Engineer: The target is arginyl-tRNA synthetase from Flavobacteriaceae, possibly just one domain of it, and the binder is a 74-residue minibinder.

The target sequence is: MLVNVSYNNKSVSKKIDSEVGKPFTLKERWALGGIGSPKLIITETSIDIRNLLILDNNRNTCNIEMRPKGIIVGFRSLLESYALVIPYYKLSIYKGQASVYSIYKDQYFIKVESDTKAVQKFLKKIMDYKTDNAPTSIEDL

The starting binder is: SNLSKEEIDALADILFEELLESKNEDFRAIAKKYFESKTPADKREVLAEFLGMFFGGNYDEGKDLAEIVKYLLN

Predicted starting complex, target first:
């Protein structure tokens, strides 16, 4: 789900929570060692995201927030904030060439630089969490 | 919430003292960076780094700092 999150719409917030779960509690964030990425440098995106970003000559950056059932990839364009909301069962993360990671949901993708230990450690945390919380059978979905 | 600059700095000192005692090596490392910082501006950058890591990119400095300090002291 690619959505505009600039206006604190309760309907949008409910859709996000239904897709990826409610925010982690303080206790859970403490146990996870935090749930937010450093600022990530975007190197490439799918067309829908690129069309939003090209409207703004700002540096192309995003951040990732972990949720119990998935992730939220946040970025800005002009004066508005957008979110790519990805449940773990639709999430694919691939390490590419030249220290670039690709984050996929269906037709949407965002490629980010991963040349710092902090970024690589955070992305590994997501992949480990996804694996540890994967359903054991298709009926668990 | 409209915490003063002095209140933010006091809460940050409490937070990073608690992080020095954490079993999490990343929390200890960022706390060490905080206390090794030479200027208030550098300390505030370390606070911002931690709040982003802990709460995600859309954190509210005053509200979220007060919330985590309350959690750690209880």
């Amino acid at each position: 789900m690619l959505v505009n999150v600039s206006y604190n719409n309760k309907s949008v917030s409910k859709k996000i929570d239904s897709e990826v779960g409610k925010p982690f509690t303080l206790k859970e964030r403490w146990a996870l060692g935090g749930i937010g990425s450093p600022k990530l440098i975007i190197t490439e995106t799918s067309i829908d995201i690129r069309n939003l970003l090209i409207l703004d000559n700002n540096r192309n950056t995003c951040n990732i927030e972990m949720r119990p059932k998935g992730i939220i990839v946040g970025f800005r364009s002009l004066l508005e904030s957008y979110a790519l909301v990805i449940p773990y069962y639709k999430l694919s993360i691939y390490k590419g060439q030249a220290s670039v990671y690709s984050i996929y949901k269906d037709q949407y993708f965002i490629k980010v630089e991963s040349d710092t230990k902090a970024v690589q450690k955070f992305l590994k945390k997501i992949m480990d969490y996804k694996t540890d919380n994967a359903p054991t059978s298709i009926e668990d979905l | 919430s409209n915490l003063s600059k002095e209140e933010i700095d006091a809460l940050a000192d409490i937070l990073f003292e608690e992080l020095l005692e954490s079993k999490n090596e990343d929390f200890r490392a960022i706390a060490k960076k905080y206390f090794e910082s030479k200027t208030p501006a550098d300390k505030r950058e370390v606070l911002a780094e931690f709040l982003g890591m802990f709460f995600g990119g859309n954190y509210d400095e005053g509200k979220d700092l007060a919330e985590i300090v309350k959690y750690l002291l209880n």

What does the site look like?

Analyst: The target presents L26, K27, R29 and W30 on a helix, followed by a loop of G33, G34, I35 and G36, with K121 and N63 also at the site. Nothing here comes from an assay; all structures and effects on binding are a model's predictions.

Binder residues L19, S22, F27, F54, Y71 and L72 surround target W30, while F55, E67 and Y71 meet target L26. Binder M53 forms backbone hydrogen bonds with the target loop, and binder D26 makes a salt bridge with target K121. Each variant is compared with the parent sequence, meaning the best design so far.

Engineer: Is the pair of binder replacements N24Q+F27S predicted to harm or help the complex?

Analyst: To harm it greatly. In the binder's second helix, F27 lies against target W30 and G33, and serine keeps neither contact. Q24, in the preceding loop, gains a hydrogen bond to the backbone of W30, and binder I68 now touches that tryptophan. These gains probably cannot make up for a lost aromatic ring, though neither replacement is tested alone.

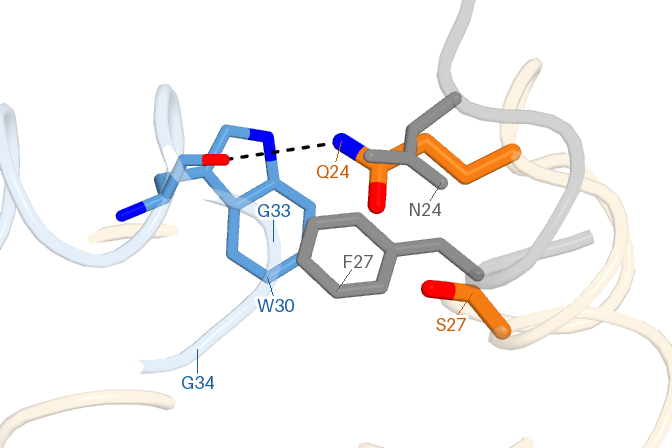
F27S and N24Q near target W30, G33 and G34, with old side chains in gray, new ones in orange and target residues in blue. Only one of the repeated predictions is pictured each time, with dashes for its possible hydrogen bonds; the text follows the consensus of the predictions, so the two can differ.

Engineer: Is the interaction likely to be reinforced by S22Y+G56S?

Analyst: No, it is likely to be badly undermined. Both are loop positions: S22 touches target W30, and G56 grazes target I35 and G36. The variant has no reliable predicted placement, so its contacts cannot be read. Tyrosine may be too bulky, or the loop at 56 may need glycine's flexibility.

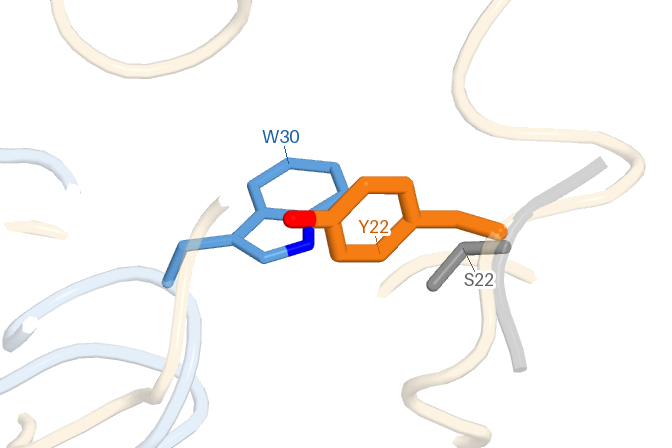
S22Y beside target W30, with the variant laid onto the earlier design's pose.

Engineer: Up, down or flat: how does N24S+E67L affect predicted binding?

Analyst: Down. Position 24 still only skims target G33, and leucine at 67, in the fourth helix, meets target L26 as glutamate does. Binder F54 even adds a backbone hydrogen bond to target R29. The contacts do not explain the decline.

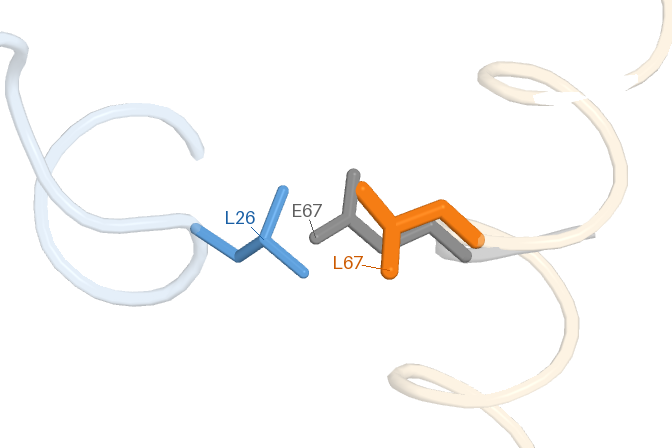
E67L next to target L26.

Engineer: How would you characterise the predicted outcome of N24A+F55R?

Analyst: Severely impaired binding. In the third helix, arginine keeps F55's backbone hydrogen bond to target R29, but gives up the contact with target L26 and brings a positive charge close to R29. Binder F54 picks up L26 and F27 reaches target G34, while position 24 remains marginal. Repulsion and lost hydrophobic contact are plausible causes, although N24A may contribute.

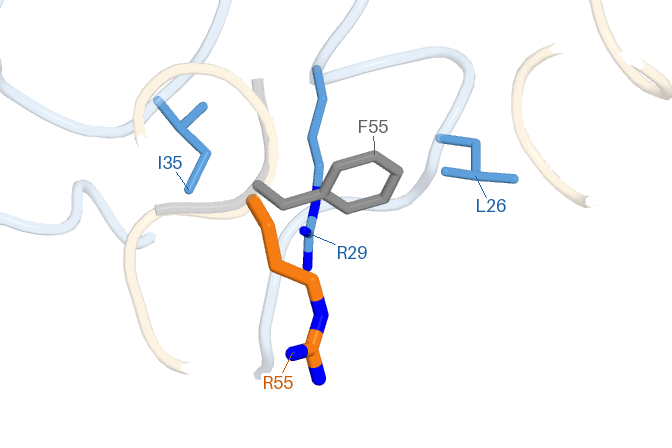
F55R among target L26, R29 and I35.

Engineer: Is L19I+L72M expected to be harmful or helpful?

Analyst: Very harmful. These leucines, in the first and fourth helices, both touch target W30. So do their replacements, and binder I68 joins them, so no missing contact accounts for the result. The fit around the ring may depend on side-chain shape as well as hydrophobicity.

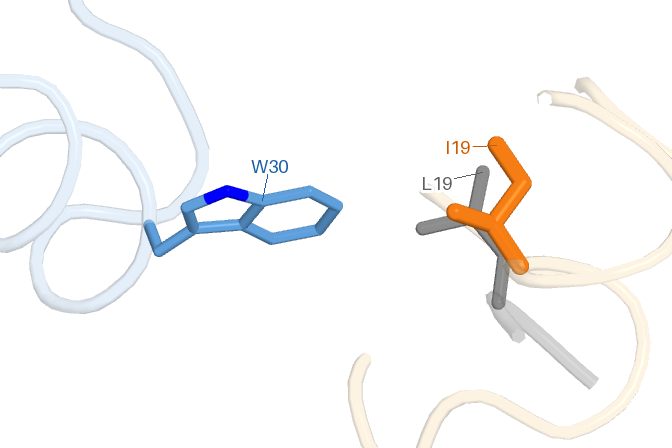
L19I beside target W30.

Engineer: Is F55D+Y71L likely to reinforce the interaction?

Analyst: No, it is likely to undermine it severely. D55 forms a salt bridge with target R29, but loses the L26 contact and the backbone hydrogen bond. In the fourth helix, Y71 spans target L26, K27 and W30, whereas leucine reaches only L26. Binder F54 gains a backbone hydrogen bond with target I35. I infer that the new polar contacts are a poor trade for the two aromatic rings.

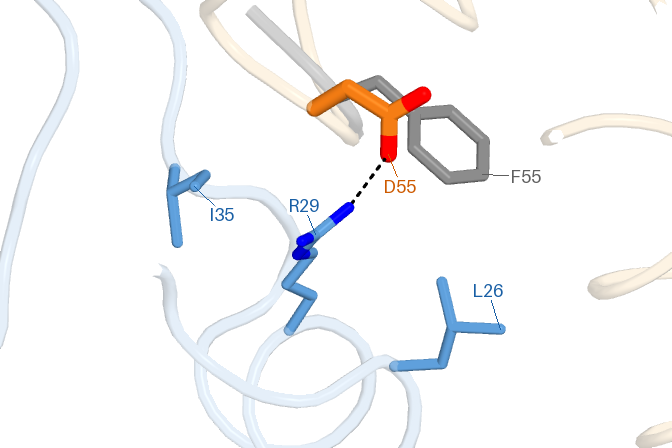
F55D with target L26, R29 and I35.

Engineer: Does predicted binding go up, go down or stay flat with S22A?

Analyst: Up. Serine and alanine both rest against target W30 from this loop position. Dropping the hydroxyl leaves a small nonpolar side chain, which probably suits the indole ring better. S22A is carried forward into the parent sequence.

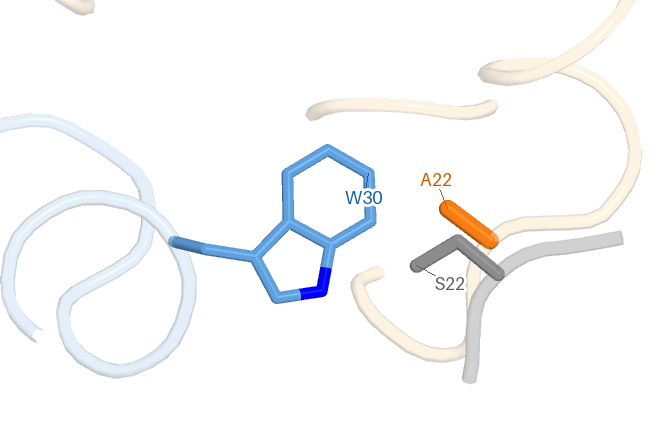
S22A next to target W30.

Engineer: What binding outcome is predicted for L19F?

Analyst: Greatly impaired binding. Phenylalanine still touches target W30, but binder A22 loses its contact with that residue, and binder D26 no longer nestles against target K121. The larger ring seems to displace its neighbours.

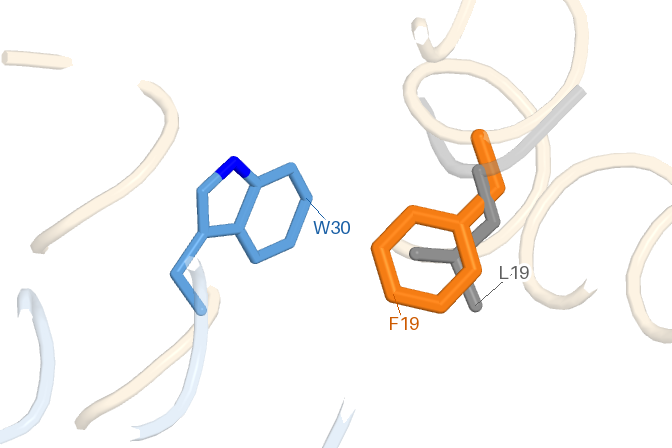
L19F beside target W30.

Engineer: Should F54L+L72H harm or help the modelled complex?

Analyst: Harm it, and by a lot. In the third helix, F54 lies against target R29 and W30. Leucine keeps R29, adding a backbone hydrogen bond to it and a contact with target L26, but leaves W30. The more polar H72 also leaves W30, as does binder A22. Binder E67 loses target L26, and Y71 loses target K27. The pair appears to open up the enclosure around the tryptophan.

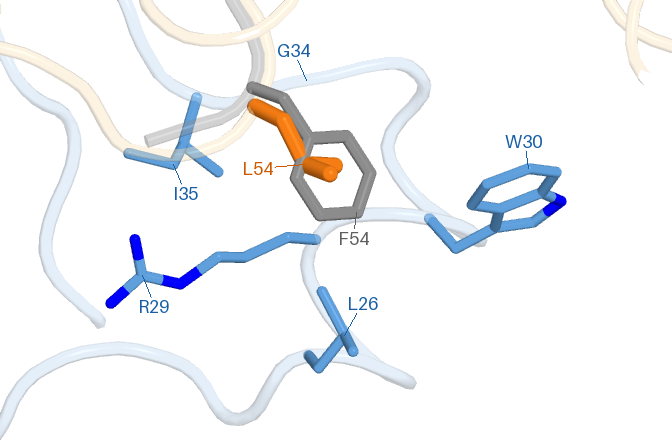
F54L with target L26, R29, W30, G34 and I35.

Engineer: Is the interaction likely to be strengthened by A22G+F54Y?

Analyst: No, it is likely to be greatly weakened. Both original residues touch target W30, and the variant's position on the target is too uncertain to assign contacts. Glycine removes a methyl group and may loosen the loop, while tyrosine adds a hydroxyl that may not fit. Either could be responsible.

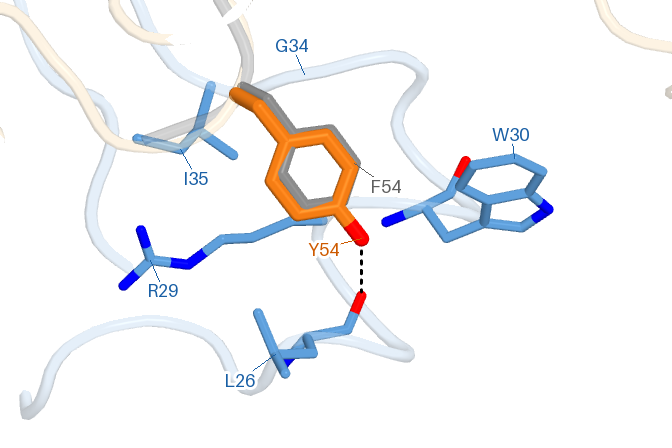
F54Y with target L26, R29, W30, G34 and I35.

Engineer: Up, down or flat for predicted binding with L72M alone?

Analyst: Down. Methionine keeps the contact with target W30, so the contacts offer no explanation, though branched leucine may fit more snugly than a flexible chain. The drop is smaller than with L19I+L72M, hinting that L19I also carries a cost, but the parent sequence differs between the two.

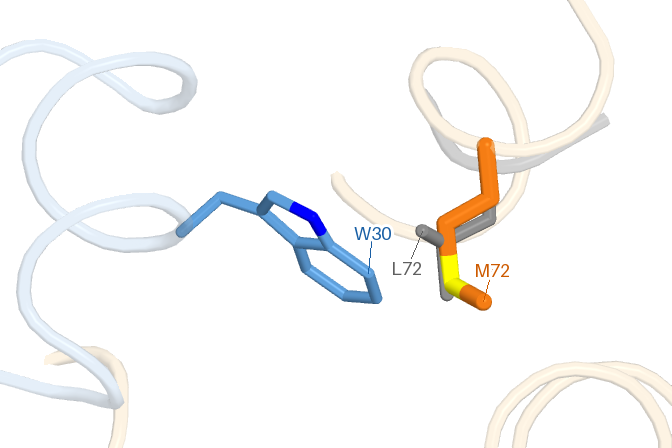
L72M next to target W30.

Engineer: How would you describe the computed outcome of S4T?

Analyst: Essentially unchanged binding. This loop position near the binder's N-terminus has no lasting contact with the target as either serine or threonine. The parent sequence keeps serine.

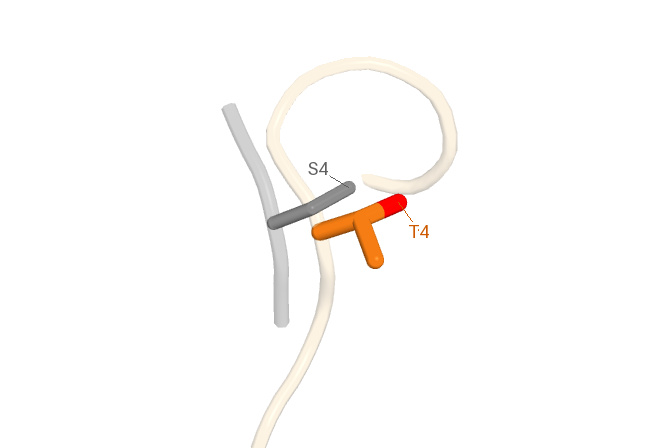
S4T, with no target residue close enough to be drawn.

Engineer: Is K23P+Y71W predicted to be harmful or helpful?

Analyst: Helpful. K23 does not engage the target, whereas proline at this loop position settles against target W30. W71 retains tyrosine's contacts with target L26, K27 and W30, and binder F54 now reaches L26 too. Proline may stiffen the loop and tryptophan may cover more surface, but their contributions cannot be separated. Both join S22A in the parent sequence.

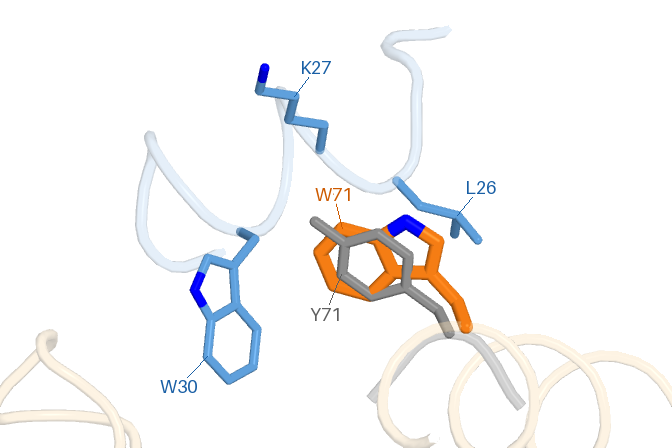
Y71W against target L26, K27 and W30.

Engineer: Is A22L likely to reinforce the interaction?

Analyst: No, it is likely to undermine it sharply. Leucine still touches target W30, but binder P23 loses that contact and F54 loses target L26. A salt bridge that the parent sequence makes from binder E25 to target K121 also disappears. Position 22 seems to have room for a methyl group and little more.

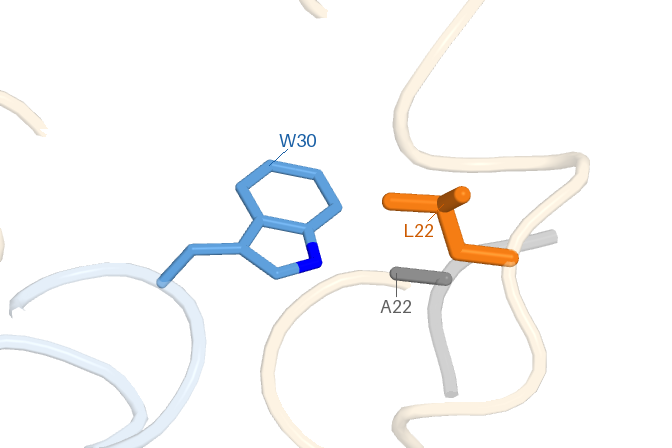
A22L beside target W30.

Engineer: Is predicted binding up, down or flat with F35M?

Analyst: Flat. Binder position 35 is in the second helix, and neither side chain engages the target, which probably explains the tolerance. The replacement is not kept.

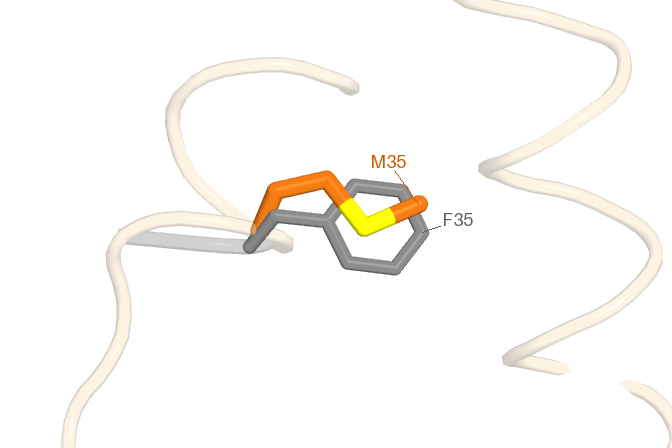
F35M, with no target residue near enough to be shown.

Engineer: What is the expected binding outcome of L19Q+A22T?

Analyst: Impaired binding. Q19 stays against target W30, but T22 only brushes it. Binder P23 loses W30, and E25 loses its salt bridge to target K121, as with A22L. That resemblance suggests crowding at 22, although a polar glutamine beside the ring may also cost something.

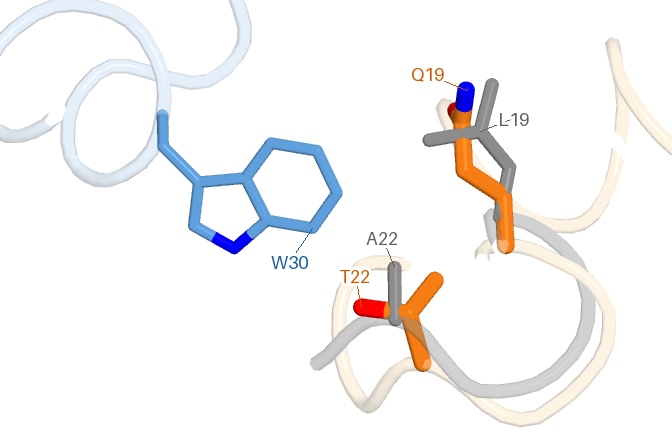
L19Q and A22T near target W30.

Engineer: Is E25T predicted to harm or help the complex?

Analyst: Neither; it is roughly neutral. Threonine, in the second helix, gives up the salt bridge to target K121 and makes no lasting contact in its place. That bridge apparently adds little, perhaps because binder D26 also pairs with K121. Its loss alone is therefore unlikely to explain the A22L or L19Q+A22T results. The parent sequence keeps E25.

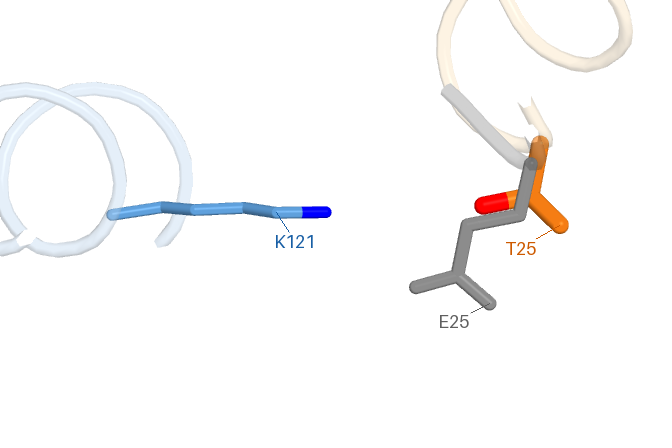
E25T near target K121.

Engineer: Which design comes out best overall?

Analyst: The one carrying S22A+K23P+Y71W. It is predicted to bind better than the starting design, and its interface is modelled with confidence.

Its sequence is: SNLSKEEIDALADILFEELLEAPNEDFRAIAKKYFESKTPADKREVLAEFLGMFFGGNYDEGKDLAEIVKWLLN

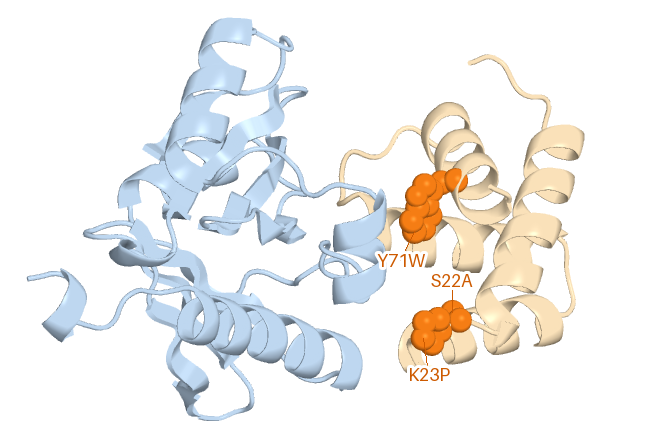
The whole final complex, with the target in pale blue, the binder in pale orange and side chains that differ from the start as orange spheres.

Engineer: So what does this target want from a binder?

Analyst: The predictions favor a close-fitting nonpolar enclosure around target W30, extending over target L26. On the binder, that means leucines at 19 and 72, a small alanine at 22, and proline at 23 together with tryptophan at 71. They also favor keeping phenylalanines at 27, 54 and 55, though those positions are only ever changed alongside another. Binder M53's backbone bonds to the target loop and D26's salt bridge to target K121 appear in both the starting and final designs, but neither residue is varied. Binder positions 4, 25 and 35 tolerate the replacements tried.

The predictions argue against extra bulk at 19 or 22, and against assuming that one hydrophobic side chain can stand in for another beside W30. Less directly, they discourage either charge at 55, and trading aromatic contact for a new hydrogen bond or salt bridge.